# Side-chain replacements in an antibody Fv modelled against holo-ACP synthase

The starting design is an antibody Fv that sits on a largely helical patch of holo-ACP synthase from Bradyrhizobium. All structures and changes in binding described here come from computation, with no laboratory measurement.

Target sequence: MKRRGIRYLERLFTANEIDAGTNRRDAAGFFARRFAAKEACAKALGTGITGRVGWHDIDISTDGLGAPKIALSGGALRRARRLAPKDSKISAHVSFTTARGICLAIVVVEATAVSIERIS

Starting design: VH: EVQLVESGGGLVQPGGSLRLSCATSGFNFSLYDMSWVRQPPGKALEWLGFILGKLLNYTTEYSASVKGRFSISRDNSQSILYLQMNTLRAEDSATYYCARNFSLISIIAYWGQGTSVTVSS VL: DIVMTQSPSSLAVSAGEKVTMSCKSSQSLLDSDSQLNRLAWYQQKPGQSPKLLIYWASTRQSGVPDRFTGSGSGTDFTLTINGVQAEDLAVYYCKQSYDGQTFGGGTKLELK

Predicted structure:
Amino acid sequence: MKRRGIRYLERLFTANEIDAGTNRRDAAGFFARRFAAKEACAKALGTGITGRVGWHDIDISTDGLGAPKIALSGGALRRARRLAPKDSKISAHVSFTTARGICLAIVVVEATAVSIERIS
Amino acid sequence: EVQLVESGGGLVQPGGSLRLSCATSGFNFSLYDMSWVRQPPGKALEWLGFILGKLLNYTTEYSASVKGRFSISRDNSQSILYLQMNTLRAEDSATYYCARNFSLISIIAYWGQGTSVTVSS
Amino acid sequence: DIVMTQSPSSLAVSAGEKVTMSCKSSQSLLDSDSQLNRLAWYQQKPGQSPKLLIYWASTRQSGVPDRFTGSGSGTDFTLTINGVQAEDLAVYYCKQSYDGQTFGGGTKLELK
């Protein structure tokens, strides 16, 4: 495997995403879907990928049932919190579809009200 | 999921030899770079070396402090990592950790619980 | 060989305070091909194995609380804990992986 190809993946993807995609039969499709999801997420935040919302601020994973999950951190999380009501919970949801060589990702970012109570 | 379990530590005399084992599970062992790291009592972590995964032909690299005395090997059929330690010295007394990197990336992501080695007369 | 210097060697703070600690390398850790700094931060609680907190200087590992942030580039790096909690009692190590691998000497965090 060429060293420069790995360095390019590192620019766009988290170490966990690279770990999940490496040695898959369809590695290219795996990373293409995550690239599309990161773009869609950044657009849902109203910024696109910028110096304030970076590629590594958006992590795409799967749960134990294979469903795709999105986690926000750093600049992406800060941006989502700026858009959301104070003390709300931020979550993001993603769905993929592929047709005729086109990969489409749809991302919804939401804020929900959460009561935080101290258990004593 | 990812489990790393070291064994083979103990008390050994200066000049002696000891082989540590790390049983692994929960991942495709042959594809991952593996490291050994030690920590003398009350002191900092020290990286000892690694053995690369299949894509880089299991190449080894060692820190200057152990090169020539320690040897890293792997049994990919049994998913076991080894550290052979020869010509042991008092300063080699430490807890020895088995560690797994992320795939293709030199970042240690998972650590074993360690095994203790004491080199003493 | 790349030398990693951490400071301070120890510090004590009250719960809820902001803590910063420094890691300096003897040469730049910035990889021009990836544009990433080859620096990671590890936490080691008493009697436990180290745990990865941050890699590439500022990328938080999955499951790490967002009160932990990494910053810096080149030769100067900082780990910040915003609102220290009791479970954050640990020694914190930086590690370079630009050329070989080298840990810093560690910073011990204590609560008053």
């Amino acid at each position: 495997m060429k060293r420069r190809g790995i360095r390019y993946l590192e620019r766009l993807f988290t170490a966990n995403e690279i770990d999940a995609g490496t040695n898959r039969r369809d590695a290219a499709g795996f990373f293409a879907r995550r690239f599309a999801a990161k773009e869609a997420c950044a657009k849902a935040l109203g910024t696109g990928i910028t110096g304030r919302v970076g590629w590594h601020d958006i992590d795409i994973s799967t749960d134990g049932l294979g469903a795709p999950k999105i986690a926000l951190s750093g600049g992406a999380l800060r941006r989502a919190r700026r858009l959301a009501p104070k003390d709300s919970k931020i979550s993001a949801h993603v769905s993929f579809t592929t047709a005729r060589g086109i990969c489409l990702a749809i991302v919804v970012v939401e804020a929900t009200a959460v009561s935080i109570e101290r258990i004593s | 999921e990812v489990q790393l379990v070291e064994s083979g530590g103990g008390l050994v005399q200066p000049g002696g030899s000891l082989r540590l084992s790390c049983a692994t599970s929960g991942f495709n062992f042959s594809l991952y770079d593996m490291s050994w790291v030690r920590q003398p009592p009350g002191k900092a972590l020290e990286w000892l070396g690694f053995i690369l995964g299949k894509l880089l032909n299991y190449t080894t690299e060692y820190s200057a402090s152990v090169k020539g005395r320690f040897s890293i090997s792997r049994d990919n059929s049994q998913s076991i990592l080894y550290l052979q330690m020869n010509t042991l010295r008092a300063e080699d007394s430490a807890t020895y950790y088995c560690a797994r990197n992320f795939s293709l990336i030199s970042i240690i992501a998972y650590w074993g619980q360690g095994t203790s080695v004491t080199v003493s007369s | 060989d790349i030398v990693m210097t951490q400071s301070p060697s120890s510090l004590a703070v009250s719960a809820g305070e902001k803590v910063t600690m420094s890691c300096k390398s003897s040469q730049s850790l910035l990889d021009s091909d990836s544009q990433l700094n080859r620096l990671a931060w590890y936490q080691q609680k008493p009697g436990q194995s180290p745990k990865l907190l941050i890699y590439w200087a500022s990328t938080r590992q999955s499951g790490v609380p967002d009160r932990f942030t990494g910053s810096g580039s080149g030769t100067d790096f900082t780990l910040t804990i915003n609102g220290v909690q009791a479970e954050d009692l640990a020694v914190y190590y930086c590690k370079q992986s630009y050329d070989g691998q080298t840990f810093g000497g560690g910073t011990k965090l204590e609560l008053k």

Numbering runs sequentially along each chain. Binder residues are labelled heavy or light, and all others belong to the target.

The heavy chain gathers around target Asp19, which forms a salt bridge with heavy Arg100 and hydrogen bonds with heavy Tyr32 and the backbone of heavy Ser103. In CDR-H3, heavy Phe102, Leu104 and Ile105 cover a surface that includes target Ile6, Ala15 and Ile18. In CDR-L1, light Asp31 pairs with target Arg7, and light Arg38 with target Glu10. Light Leu36 and light Trp56 rest against target Glu10 and His56.

Trial 1. Four replacements are made together: heavy Leu31 to Asp, heavy Leu52 to Glu, heavy Leu56 to Phe and light Arg38 to Lys. Predicted binding is stronger. Two previously unengaged CDR-H2 positions now reach the target, with heavy Glu52 forming a salt bridge to Arg3 and heavy Phe56 lying against target Arg3 and Ile6. Heavy Asp31 retains the contact with target Asn23. Light Lys38 keeps the bridge to Glu10 and stops pressing on the like-charged Arg7, though it stays close. The new CDR-H2 contacts are a plausible source of the gain, but no replacement is tested alone. All four are carried forward as the current lead.

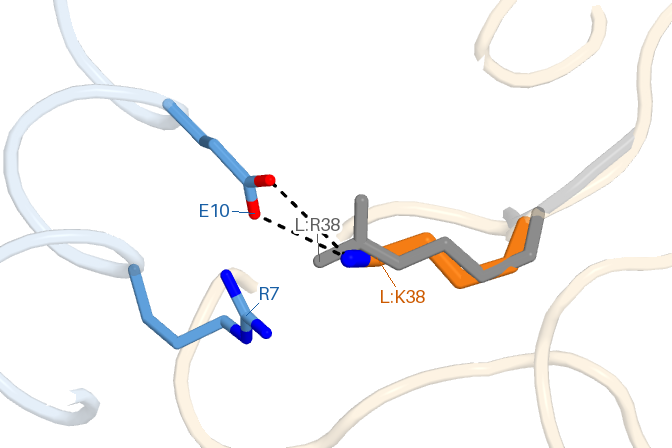
Light Arg38 to Lys beside target Arg7 and Glu10, with the old side chain in gray, the new one in orange and target residues in blue. Each close-up shows one of several predicted models, with close polar atoms joined by dashes; some don't hold up in repeat predictions, and the text doesn't count them.

Trial 2. Changing heavy Phe102 to Val and heavy Ser103 to Asn weakens the modelled interaction. Valine still meets target Ala15 and Asp19 but falls short of Asn16, which the ring reaches. Asparagine keeps the hydrogen bonds to target Asp19 and Thr22 and adds one to Asn23. Elsewhere, heavy Leu55 meets target Lys2, while heavy Tyr32 loses its packing against Asp19. The lost aromatic surface may outweigh the added hydrogen bond, although either replacement could be responsible. Neither is kept.

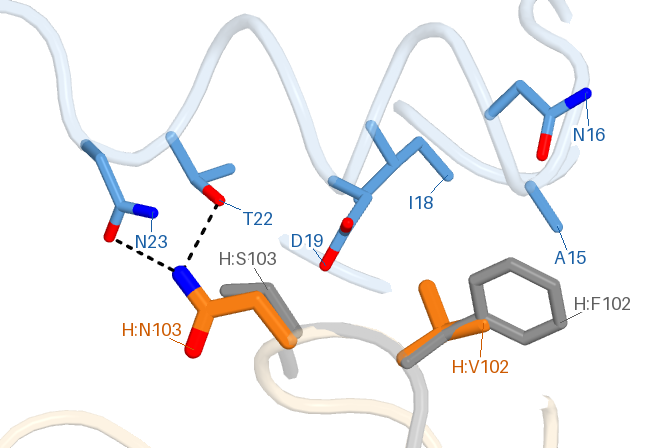
Heavy Phe102 to Val and heavy Ser103 to Asn, with target Ala15, Asn16, Ile18, Asp19, Thr22 and Asn23.

Trial 3. With heavy Arg100 to Lys, light Leu36 to Phe, light Thr59 to Gly and light Arg60 to Ile, predicted binding is far weaker. The variant cannot be placed reliably, so only the old contacts offer clues. Lysine may reproduce arginine's bridge to target Asp19 poorly, and phenylalanine may crowd the space leucine fills beside target Glu10 and His56. Light Thr59 and light Arg60 only graze target His56 and Ser73, respectively. The cause remains unresolved, and the current lead stands.

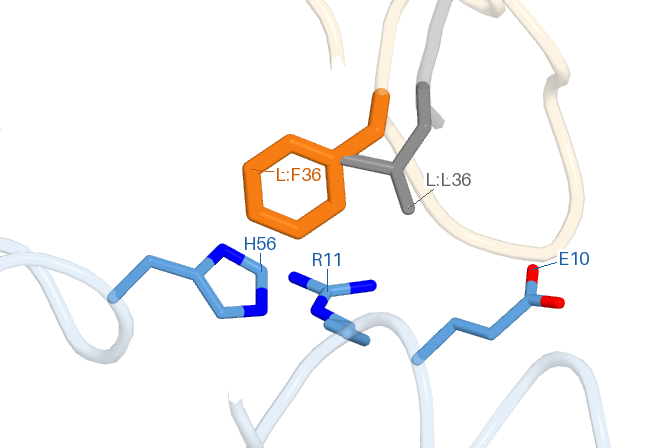
Light Leu36 to Phe near target Glu10, Arg11 and His56.

Trial 4. Light Ser34 to Gly leaves predicted binding about the same. The serine's contact with target Arg7 disappears. The heavy chain also shifts, losing the links from heavy Glu52 and heavy Phe56 to Arg3 and from heavy Ser103 to Thr22, while heavy Leu104 gains Ile18. This suggests that neither the serine nor the Arg3 contacts are essential. The glycine is not adopted.

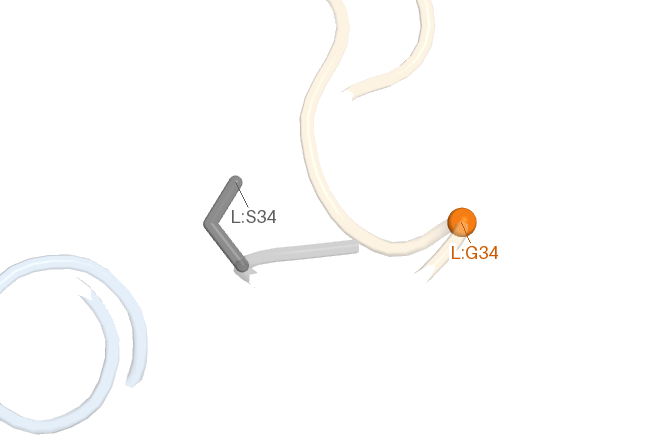
Light Ser34 to Gly, with the old binder laid onto the new pose and no target residue near enough to draw.

Trial 5. Heavy Ile105 to Leu is paired with light Asp31 to Glu, and the modelled interaction gets stronger. Leucine keeps the contacts with target Glu10 and Ala15 and extends to Ile18, which heavy Leu104 now also touches. Light Asp31 only brushes target Arg7 in the current lead, whereas glutamate, one carbon longer, forms a salt bridge with it despite approaching the like-charged Glu10. Heavy Tyr32 loses its packing against Asp19, and heavy Ser103 its hydrogen bond to Thr22. Better hydrophobic fit, better charge pairing or both may account for the gain. This variant becomes the current lead.

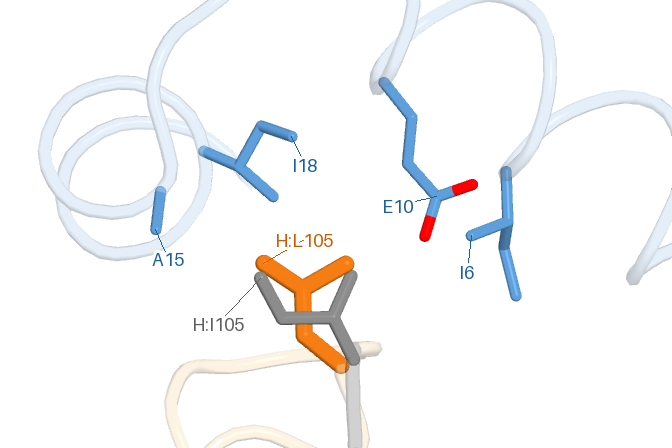
Heavy Ile105 to Leu among target Ile6, Glu10, Ala15 and Ile18.

Trial 6. Heavy Leu55 to Tyr and light Tyr55 to Trp make predicted binding much weaker, and no dependable pose emerges. Heavy Leu55 has no consistent target contact in the current lead. Light Tyr55, a framework residue, lies against target Ala15 and hydrogen bonds to its backbone. Tryptophan is bulkier and lacks the hydroxyl, which makes it the likelier cause, though the heavy-chain replacement cannot be excluded. Both are dropped.

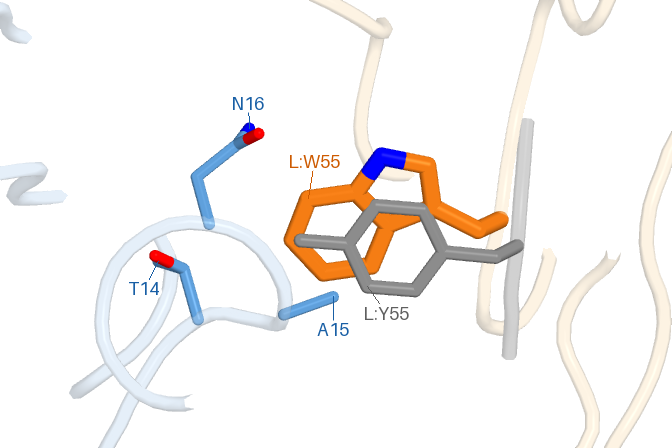
Light Tyr55 to Trp beside target Thr14, Ala15 and Asn16.

Trial 7. This trial combines heavy Asp31 to Leu, heavy Met34 to Leu, light Leu36 to Arg and light Lys38 to Tyr. The modelled interaction gets far weaker, leaving the binder's placement uncertain. Tyrosine cannot supply lysine's salt bridge to target Glu10, and arginine puts a long, charged side chain where leucine fits against Glu10 and His56. Heavy Leu31 merely restores the starting residue beside target Asn23, while heavy Met34 has no lasting target contact. The light-chain pair therefore seems more suspect, but its effect is not isolated. None of the four is retained.

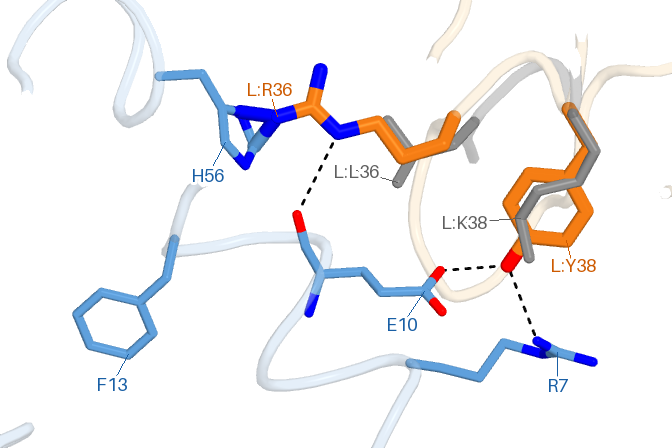
Light Leu36 to Arg and light Lys38 to Tyr, with target Arg7, Glu10, Phe13 and His56.

Trial 8. Light Glu31 to Val, made alone, weakens predicted binding sharply. Glutamate lies along target Arg7 and pairs with its charge, while the short, nonpolar valine yields no trustworthy complex. Because both aspartate and glutamate support a bound pose, negative charge near Arg7 is probably what this position needs. The current lead keeps its glutamate.

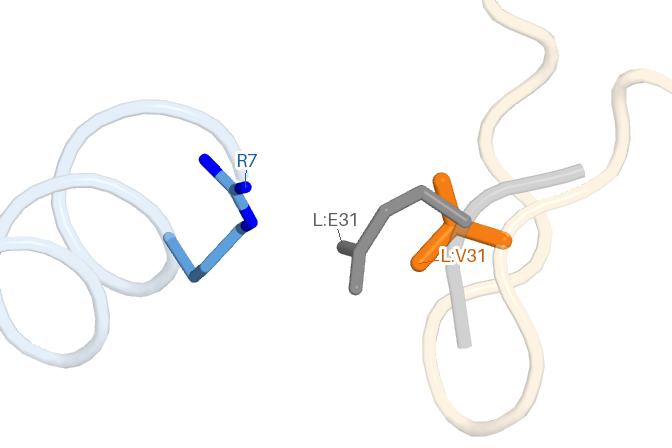
Light Glu31 to Val near target Arg7, with the variant laid onto the earlier design's pose.

Trial 9. When light Glu31 to Trp accompanies light Ser34 to Tyr, predicted binding is again far weaker. Both original residues touch target Arg7, and the aromatic variant has no reliable pose. Added bulk apparently fails to make up for the missing charge, in line with the valine result, and the two rings may also crowd the loop. The pair is discarded.

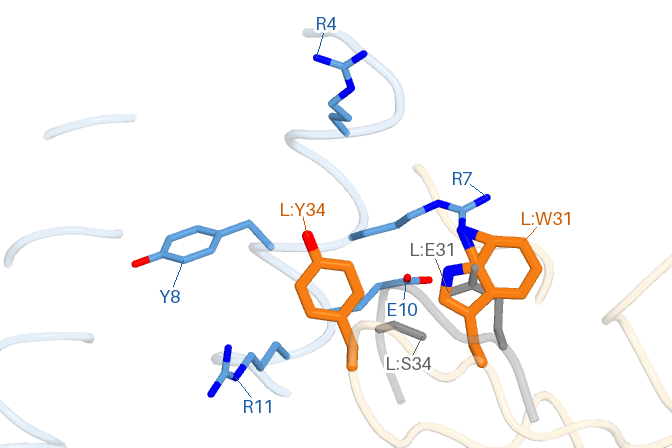
Light Glu31 to Trp and light Ser34 to Tyr, with target Arg4, Arg7, Tyr8, Glu10 and Arg11.

Trial 10. Heavy Ser106 to Lys gives stronger predicted binding. Neither side chain makes a consistent contact with the target, so the contacts do not explain the gain. An influence on the shape or charge of CDR-H3 is possible but speculative. The lysine joins the current lead.

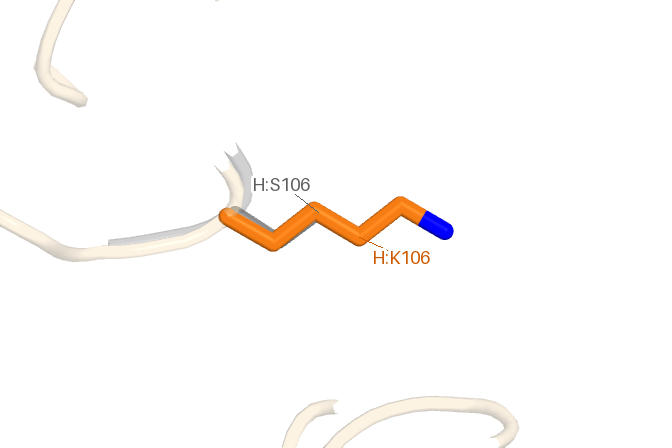
Heavy Ser106 to Lys, with no target residue close enough to be shown.

Trial 11. After heavy Leu55 to Ala and heavy Phe56 to Tyr, the modelled interaction is essentially unchanged. Alanine, like leucine, only skims target Met1. Tyrosine keeps the contact with target Arg3 but gives up Lys2 and Ile6. Meanwhile, heavy Leu105 picks up Ile6, heavy Ser103 regains its hydrogen bond to Thr22, and heavy Leu104 leaves Ile18. These gains and losses may roughly cancel, and the current lead stays as it is.

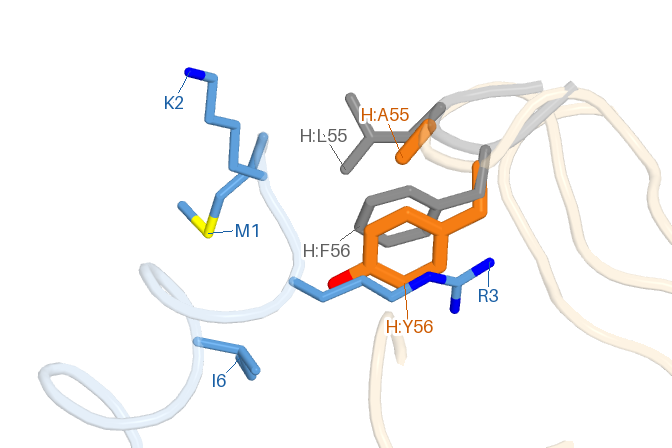
Heavy Leu55 to Ala and heavy Phe56 to Tyr near target Met1, Lys2, Arg3 and Ile6.

Trial 12. Light Thr59 to Ser makes no appreciable difference to predicted binding. Both residues have only glancing contact with target His56, so threonine's extra methyl group probably contributes little. Threonine is retained.

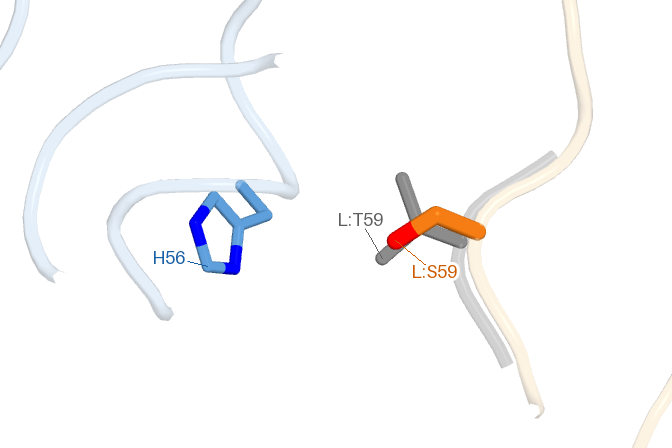
Light Thr59 to Ser beside target His56.

Trial 13. The replacements are heavy Tyr32 to Arg, heavy Leu55 to Met, light Asp33 to Tyr and light Trp56 to Asn. Predicted binding is weaker, even though several contacts are added. Heavy Arg32 forms a salt bridge and a hydrogen bond with target Asp19, heavy Met55 settles against Met1, and light Tyr33 reaches Tyr8 while keeping Arg7 and Arg11. Light Asn56, however, loses tryptophan's contacts with target Glu10, Thr14 and His56, and light Leu36 also parts from His56. Uncovering this patch plausibly costs more than the additions return, though the four effects cannot be separated. The variant is set aside.

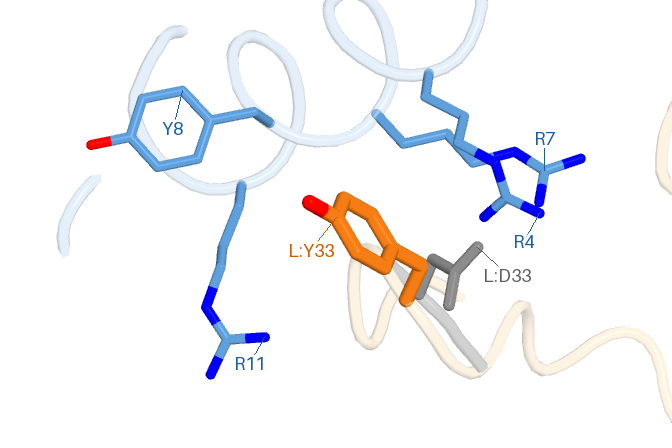
Light Asp33 to Tyr with target Arg4, Arg7, Tyr8 and Arg11.

Trial 14. With light Leu36 to His, the modelled interaction gets weaker. Histidine still touches target Glu10 and adds a hydrogen bond to its backbone, but loses target His56. Among other shifts, heavy Phe56 leaves Lys2 and heavy Leu104 leaves Ile18. A compact, nonpolar side chain seems to suit this site better than a polar ring, which also fits the combined trials that place phenylalanine or arginine here. Leucine stays.

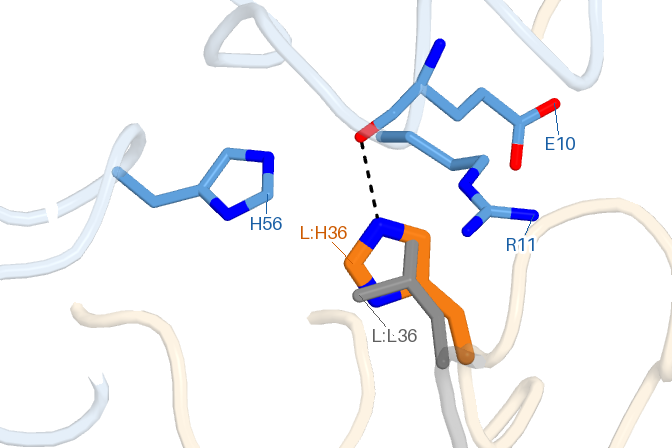
Light Leu36 to His near target Glu10, Arg11 and His56.

The best design overall is the lead from trial 10, whose predicted binding is far stronger than that of the start and whose interface is modelled with confidence. Its heavy chain carries Asp31, Glu52, Phe56, Leu105 and Lys106, and its light chain carries Glu31 and Lys38.

Final design: VH: EVQLVESGGGLVQPGGSLRLSCATSGFNFSDYDMSWVRQPPGKALEWLGFIEGKLFNYTTEYSASVKGRFSISRDNSQSILYLQMNTLRAEDSATYYCARNFSLLKIIAYWGQGTSVTVSS VL: DIVMTQSPSSLAVSAGEKVTMSCKSSQSLLESDSQLNKLAWYQQKPGQSPKLLIYWASTRQSGVPDRFTGSGSGTDFTLTINGVQAEDLAVYYCKQSYDGQTFGGGTKLELK

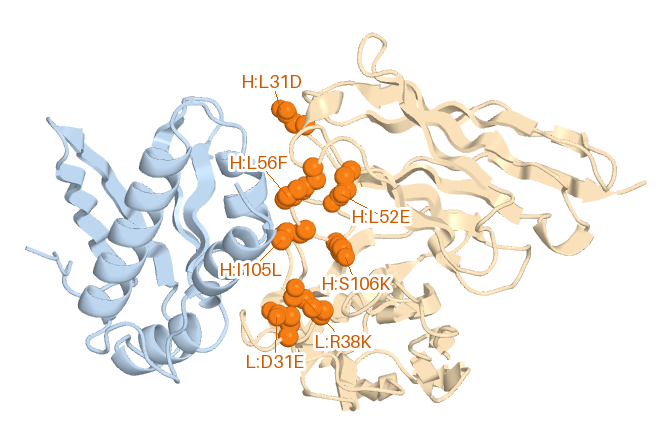
The whole final complex, with the target in pale blue, the binder in pale orange and side chains that differ from the start as orange spheres.

Against this target, the predictions favor opposite charges facing three helical residues: light Glu31 for Arg7, light Lys38 for Glu10 and heavy Arg100 for Asp19. Only the first is supported by a replacement made alone. Around these pairs, they favor aliphatic side chains at heavy Leu104 and Leu105, covering target Ile6, Ala15 and Ile18, and at light Leu36, against target Glu10 and His56. Combined trials point to keeping the rings of heavy Phe102, light Tyr55 and light Trp56 along target Thr14 to Asn16. Heavy Glu52 and Phe56 extend the interface to target Arg3, though those contacts appear dispensable, and heavy Lys106 is favored without a direct contact. Light Ser34 and light Thr59 tolerate smaller residues. The predictions argue against removing the acid at light position 31, putting a ring or a charge at light position 36, or trading existing hydrophobic packing for extra polar contacts.